# Side-chain recognition between an antibody Fv and ribonuclease P protein component 1

The target was archaeal ribonuclease P protein component 1, a subunit of the enzyme that matures the 5′ ends of transfer RNAs.

Target sequence: MKKRDFMRGEFIGLEVEVISSNHPGYIGLKGRIVDETKNTLRIEKNGVEKIIPKAGNEFMFTLNNEKIKIRGDEIQFRPEDRIKKIR

Starting antibody Fv: VH: EVQLVQSGAEVKKPGSSVKVSCKASGYTFDDYTIHWVRQAPGQGLEWIGEIYPKLGVTKYNQKFKDRATLTVDKSTSTAYMELSSLRSEDTAVYYCARLDLWDIYDPLDVWGQGTLVTVSS VL: DIQMTQSPSSVSASVGDRVTITCKASQSVTDFFAWYQQKPGKSPKLLIYKASTLQSGVPSRFSDSGSGTDFTLTISSLQPEDFATYFCQQSFLPPFTFGGGTKVEIK

Co-folded model of the target and the binder:
């Protein structure tokens, strides 16, 4: 799958891990995406939720056993805008 | 029960270094970041930096990057802040604080009692 | 760096008065924001964050509002023990900057 096609897709339900961060405590956080805003991802693991800023973070997404690295600044859109505007 | 207990007040000369300790108890030390904040007399709060004990990874306010060193000793659940090349404007109360990483919005939920560092000739 | 502009710098009010303190961020911090209370000679203490989430033991007269760039702390009926300095802080991006503080004095 092309990275651009992935970034136009729905993120809710996907597994994600923070692989680098300006926030040291975020490195290695992972979970399933339960919500998305322009600036944030909300992830859940074992009933505990965490909101992670898109800015300052690099994410590893898992979709259909593929691993895809995305910088958070590449996806700083509201979900409806991201799906329409990324070319 | 969650506590951060800091080392005692220090009087230092300009050009020297100070190392402040912050002993944590009542929680799993490795799982929360420790932040350092200072307050000069009559002034506001200034964020110095943070350390994540699990990985040893630090982040510094650029203002302090060349003079501050944050470390931890996981075996004693103790965080340290060292500030070098001290000047009179470094006179302040230095606080450690725990960031509640497991809260959704990262508040500093527990603070140490503060350590007064006085820099005078 | 994200600048946190807090106002007023001080307020003098009577017991029972409504006190409002504001904090403005130079860019959006979403809801990564908290208020701290500091009494003279003491360390800061987490007071309230995100949609009026009160810390245990904090009276219900404290409330907050706002998201993004504009935040407000309200004390609905000021009590003598509320004499303190109040600070806002953003926790969105390092450095995790504080507002300049608001000293609340009881007349």

Residues are numbered sequentially along each chain, not by an antibody scheme. The target site combined a short helical segment, P24 to Y26, with the preceding loop and neighbouring strands, including the stretch from K50 to P53. Heavy-chain CDR-H2 covered the helix, CDR-H3 reached from there to the strands, and the light chain lay against target H23 and P53.

The structures were computed, and every binding outcome was inferred from them without any measurement.

## 1. Heavy-chain V57I

The heavy-chain replacement V57I reduced predicted binding relative to the starting design. The CDR-H2 valine had rested on target P24, whereas the isoleucine variant could not be placed reliably on the target. Isoleucine adds only one carbon, so space beside the proline ring may have been limited.

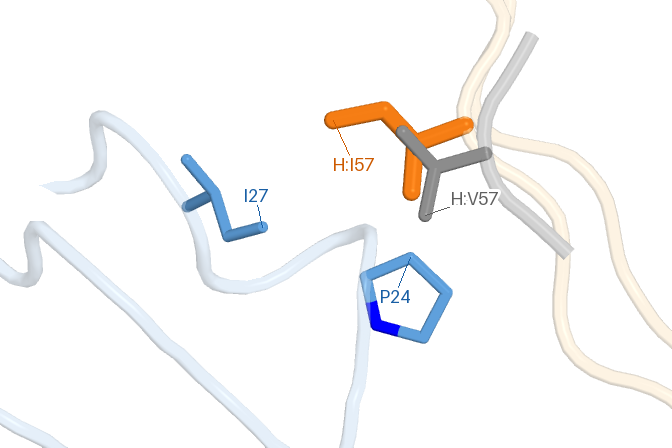
Heavy-chain V57I near target P24 and I27, with the old side chain gray, the new one orange and target residues blue. Throughout, dashed lines are the polar contacts of just the one model drawn; the text follows the consensus of the predictions, so the two can differ.

## 2. Heavy-chain W102G

Predicted binding was weaker with heavy-chain W102G. This CDR-H3 tryptophan had only grazed target V48, and the variant had no dependable bound structure, so the contacts explained little. Glycine removes the whole side chain and frees the backbone, which may have loosened the loop.

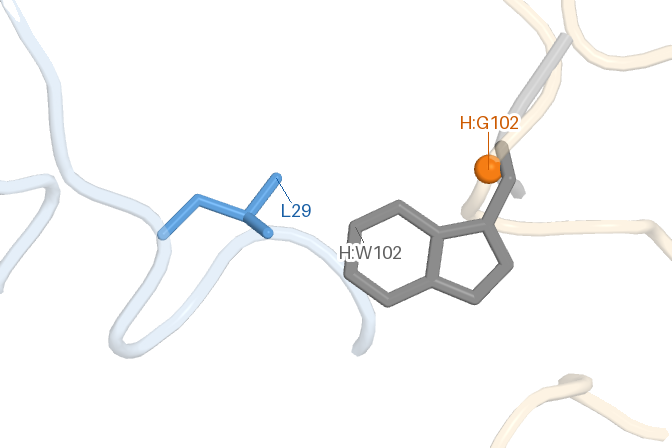
Heavy-chain W102G beside target L29.

## 3. Heavy-chain Y52F

Heavy-chain Y52F lowered predicted binding. The tyrosine, in CDR-H2, had covered target P24 and G25; with phenylalanine, the antibody's placement became uncertain. Since the ring was retained, the hydroxyl appeared to matter, although no hydrogen bond to the target accounted for its role.

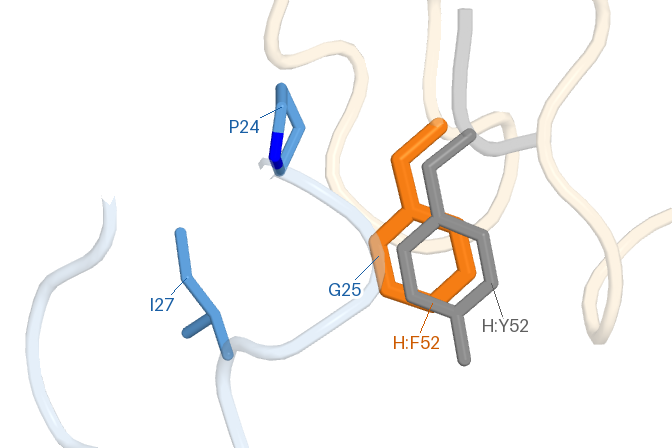
Heavy-chain Y52F with target P24, G25 and I27.

## 4. Heavy-chain D103V

With heavy-chain D103V, predicted binding was reduced. The CDR-H3 aspartate had formed a backbone hydrogen bond to target K50, and no convincing complex emerged for valine. Such a bond depends on loop shape, which a hydrophobic side chain branched next to the backbone might have disturbed.

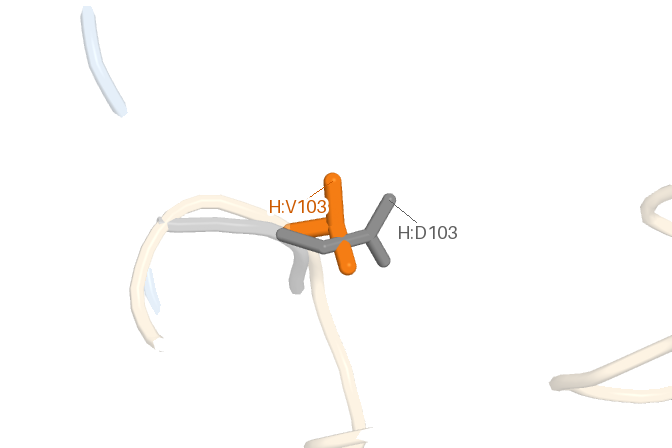
Heavy-chain D103V, with no target residue near enough to be drawn.

## 5. Heavy-chain Y105Q

The design carrying heavy-chain Y105Q had weaker predicted binding. Tyrosine had lain against target I51, offering a broad ring from CDR-H3 to a hydrophobic strand residue. Flexible, polar glutamine probably suited that surface less well, though the modelled complex was too uncertain to show its contacts.

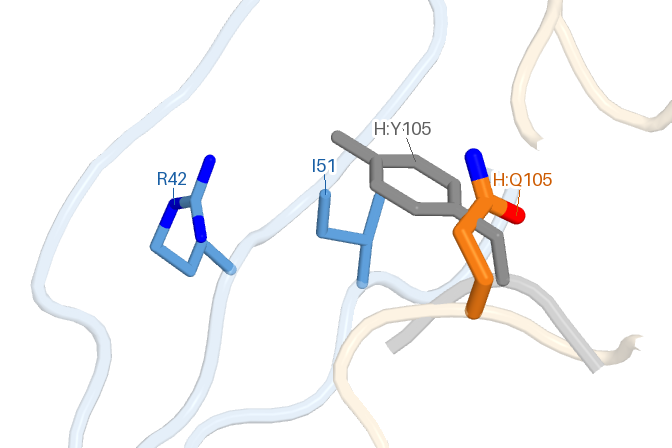
Heavy-chain Y105Q near target R42 and I51.

## 6. Light-chain T30H

Light-chain T30H reduced predicted binding. The CDR-L1 threonine had only brushed target N39 and T40, and the histidine variant gave no trustworthy arrangement. The larger ring may have fitted poorly at this margin, but such slight contacts did not establish a cause. The starting sequence remained the best design so far.

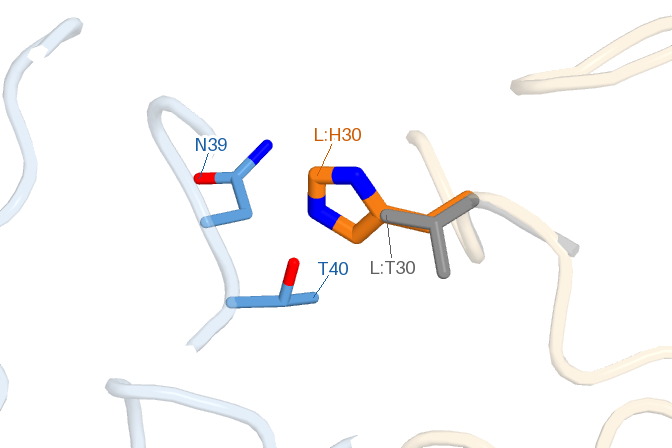
Light-chain T30H laid onto the earlier design's pose, beside target N39 and T40.

## 7. Heavy-chain I104E

Predicted binding improved with heavy-chain I104E. Isoleucine at this CDR-H3 position had packed against target I51. Glutamate kept that contact and added a salt bridge to target R42, while also approaching the negatively charged target E49. The attraction to arginine apparently outweighed that repulsion. The replacement was carried forward in the best design so far.

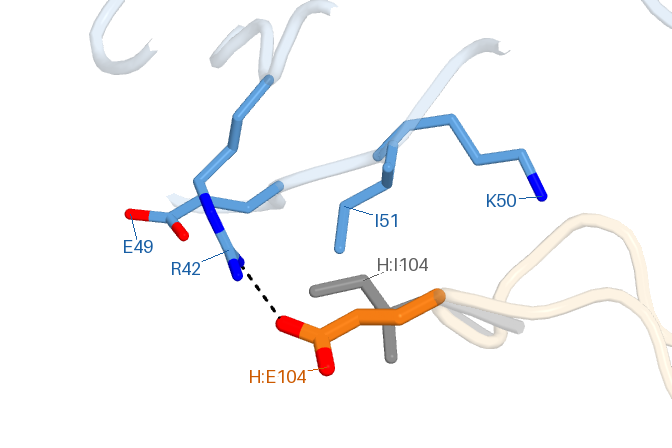
Heavy-chain I104E among target R42, E49, K50 and I51.

## 8. Light-chain F92N

Light-chain F92N made predicted binding far weaker than in design 7. The CDR-L3 phenylalanine had leaned on target P53 and made a backbone hydrogen bond to target H23. With asparagine, no reliable binding mode was found. Aromatic rings pair well with proline, and a small polar amide probably could not supply the same support.

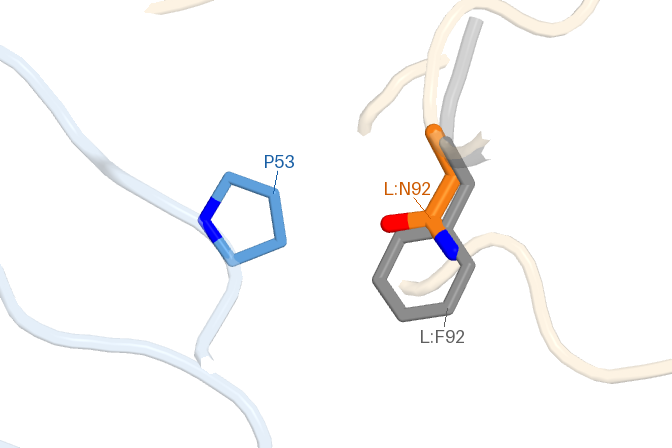
Light-chain F92N beside target P53.

## 9. Heavy-chain V57Y

Predicted binding fell with heavy-chain V57Y. In the best design so far, valine touched both target P24 and I27. Tyrosine did the same, but neighbouring heavy-chain L55 lost its contact with target I27. Taken with the isoleucine variant, this suggested that extra bulk at position 57 disturbed the fit of CDR-H2.

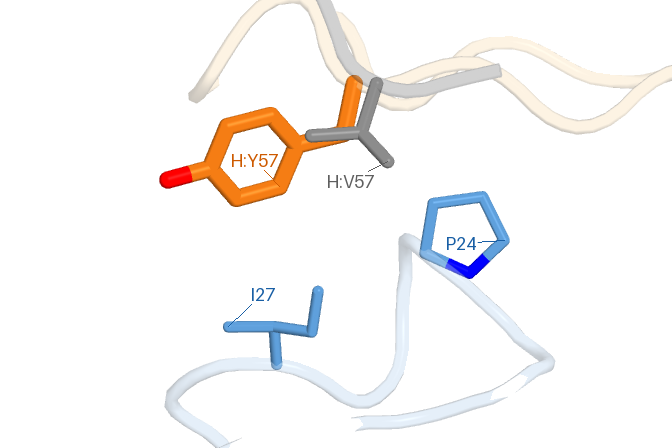
Heavy-chain V57Y with target P24 and I27.

## 10. Heavy-chain E104M

Heavy-chain E104M weakened predicted binding. Methionine preserved the packing against target I51 and removed the like-charge approach to target E49, but gave up the salt bridge to target R42. Both hydrophobic residues tried here thus ranked below glutamate, pointing to the charge pair as its advantage. Glutamate was retained.

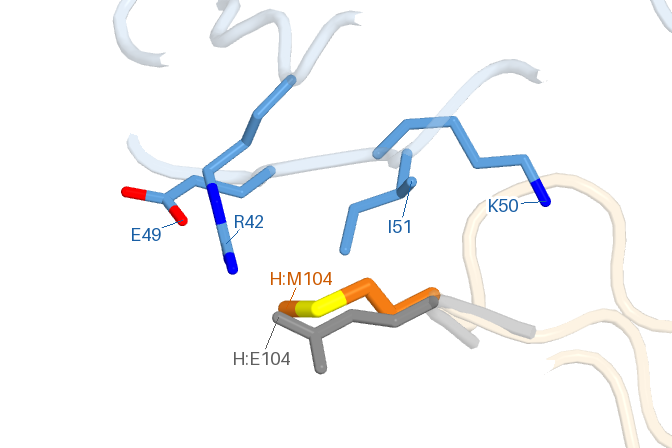
Heavy-chain E104M among target R42, E49, K50 and I51.

## 11. Heavy-chain L101I

Heavy-chain L101I gave stronger predicted binding. In design 7, this CDR-H3 leucine lay against target G25 and Y26. Isoleucine kept G25, exchanged Y26 for L29, and made a backbone hydrogen bond to target K50, as leucine had in the starting design. Because the two residues are isomers, the gain probably came from shape, with the shifted branch seating the loop better against the strands. This became the best design so far, carrying heavy-chain L101I+I104E.

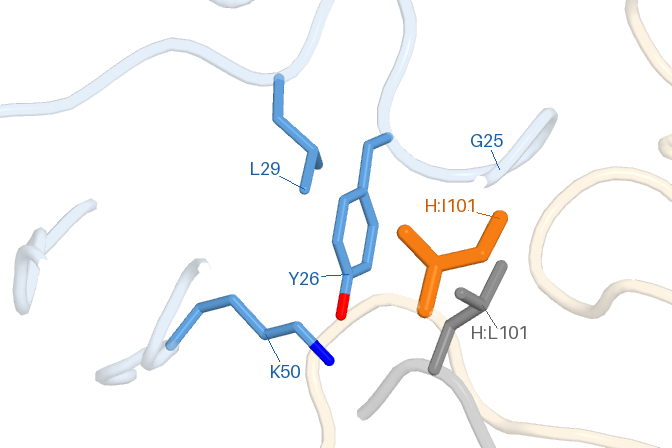
Heavy-chain L101I with target G25, Y26, L29 and K50.

## 12. Heavy-chain W102L

Predicted binding was reduced by heavy-chain W102L. Although marginal in the starting complex, the tryptophan in design 11 spread across target L29, I43, K45, V48, E49 and K50. Leucine made only glancing contact with V48 and E49. Hydrophobicity alone seemed insufficient: the broad indole could span both nonpolar residues and the carbon-rich stems of charged ones.

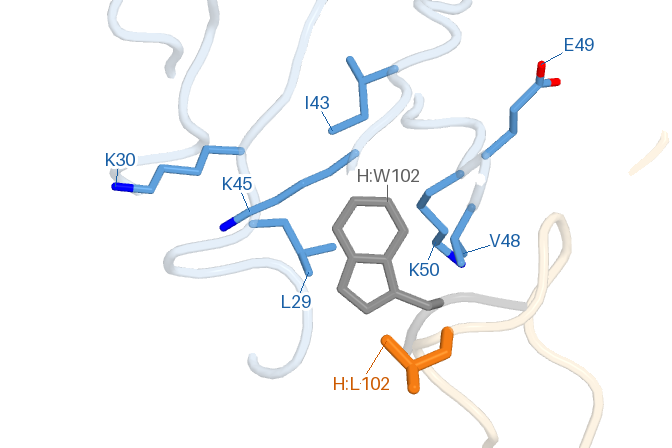
Heavy-chain W102L facing target L29, K30, I43, K45, V48, E49 and K50.

## 13. Heavy-chain W102Q

Heavy-chain W102Q greatly reduced predicted binding. Whereas tryptophan had covered the target strands around L29, I43 and V48, the glutamine variant could not be positioned with confidence. Glutamine sacrifices hydrophobic character as well as area, a plausible reason why it fared worse than leucine.

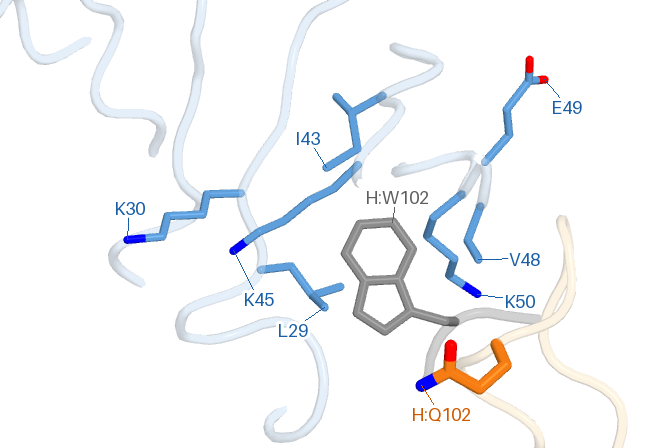
Heavy-chain W102Q near target L29, K30, I43, K45, V48, E49 and K50.

## 14. Heavy-chain D103S

With heavy-chain D103S, predicted binding was improved. Aspartate and serine made the same backbone hydrogen bond to target K50, so the contacts did not explain the gain. Serine may have helped by removing a negative charge next to heavy-chain E104 while remaining small and polar, unlike the valine tried earlier. The best design so far now carried heavy-chain L101I+D103S+I104E.

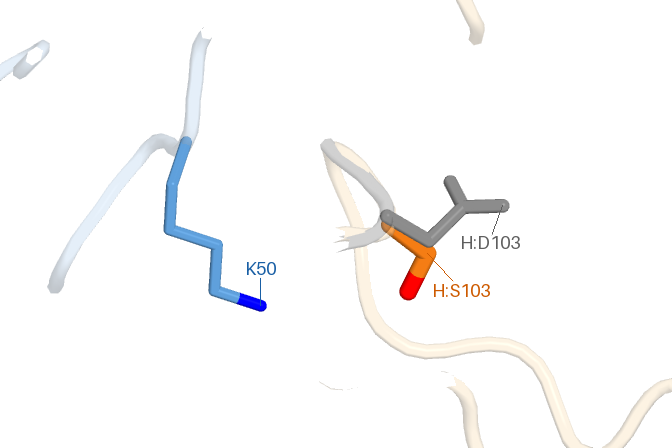
Heavy-chain D103S beside target K50.

## 15. Heavy-chain T33S

Predicted binding was much weaker after heavy-chain T33S. Threonine and serine at this CDR-H1 position both only skimmed target G25. Elsewhere, heavy-chain I101 gained contact with target Y26, but heavy-chain W102 lost its packing against target I43, K45 and E49. The threonine methyl group may therefore have helped to hold CDR-H3 in place, acting on the interface indirectly.

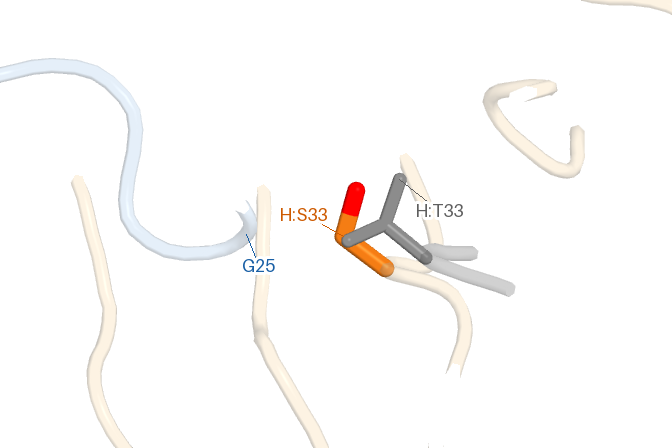
Heavy-chain T33S near target G25.

## 16. Heavy-chain W102Q

Heavy-chain W102Q, this time made in design 14, sharply reduced predicted binding. Tryptophan's contacts with target L29, I43, K45 and V48 to K50 shrank to a faint touch on V48. Serine at the adjacent position evidently did not relieve the need for a large ring over these strands.

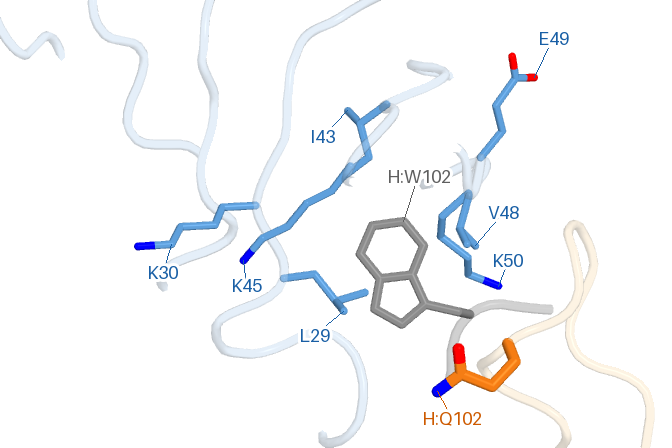
Heavy-chain W102Q with target L29, K30, I43, K45, V48, E49 and K50.

## 17. Light-chain F92Y

Light-chain F92Y left predicted binding essentially unchanged. Tyrosine preserved both the packing on target P53 and the backbone hydrogen bond to target H23, although light-chain P94 lost its contact with that histidine. In view of the asparagine result, the aromatic ring appeared to be the useful feature, with no net benefit from a hydroxyl. Phenylalanine was kept.

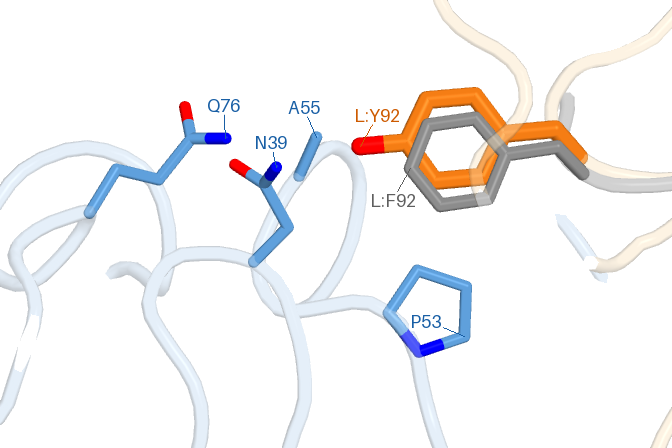
Light-chain F92Y among target N39, P53, A55 and Q76.

## What the target wanted from a binder

Design 14, carrying heavy-chain L101I+D103S+I104E, was the best overall. Its predicted binding was far stronger than that of the starting design, and its interface was modelled with confidence.

Final sequence: VH: EVQLVQSGAEVKKPGSSVKVSCKASGYTFDDYTIHWVRQAPGQGLEWIGEIYPKLGVTKYNQKFKDRATLTVDKSTSTAYMELSSLRSEDTAVYYCARLDIWSEYDPLDVWGQGTLVTVSS VL: DIQMTQSPSSVSASVGDRVTITCKASQSVTDFFAWYQQKPGKSPKLLIYKASTLQSGVPSRFSDSGSGTDFTLTISSLQPEDFATYFCQQSFLPPFTFGGGTKVEIK

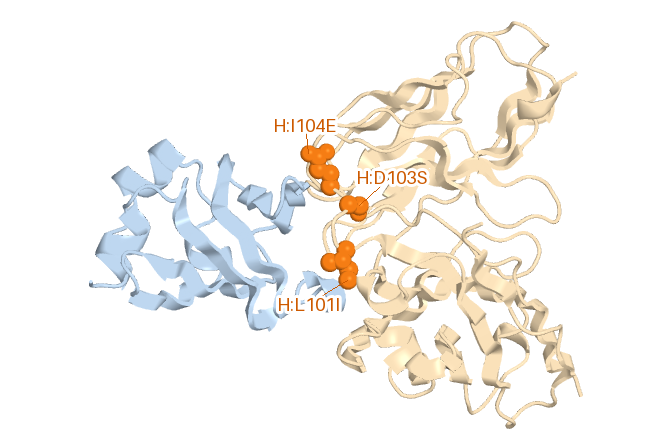
The whole final complex, with the target pale blue, the binder pale orange and the side chains of heavy-chain L101I+D103S+I104E as orange spheres.

The predictions favored a heavy-chain CDR-H3 closely fitted to the target strands: isoleucine at 101 against target G25 and L29, tryptophan at 102 across the patch around target I43 and V48, and small, neutral serine at 103. They preferred glutamate at 104 to pair with target R42, and tyrosine at 105 over target I51. Heavy-chain D106, which was never varied, supplied a hydrogen bond to target Y26 and a salt bridge to target K50.

Around that loop, they favored heavy-chain Y52 and a compact V57 on the target helix, heavy-chain T33 as a likely support for CDR-H3, and either phenylalanine or tyrosine at light-chain 92 against target P53.

The changes they disfavored were loss of the aromatic ring at heavy-chain 102 or 105 or light-chain 92, added bulk at heavy-chain 57 or light-chain 30, and the hydrophobic residues tried at heavy-chain 103 and 104. Even removing the hydroxyl of heavy-chain Y52 or the methyl of heavy-chain T33 reduced predicted binding.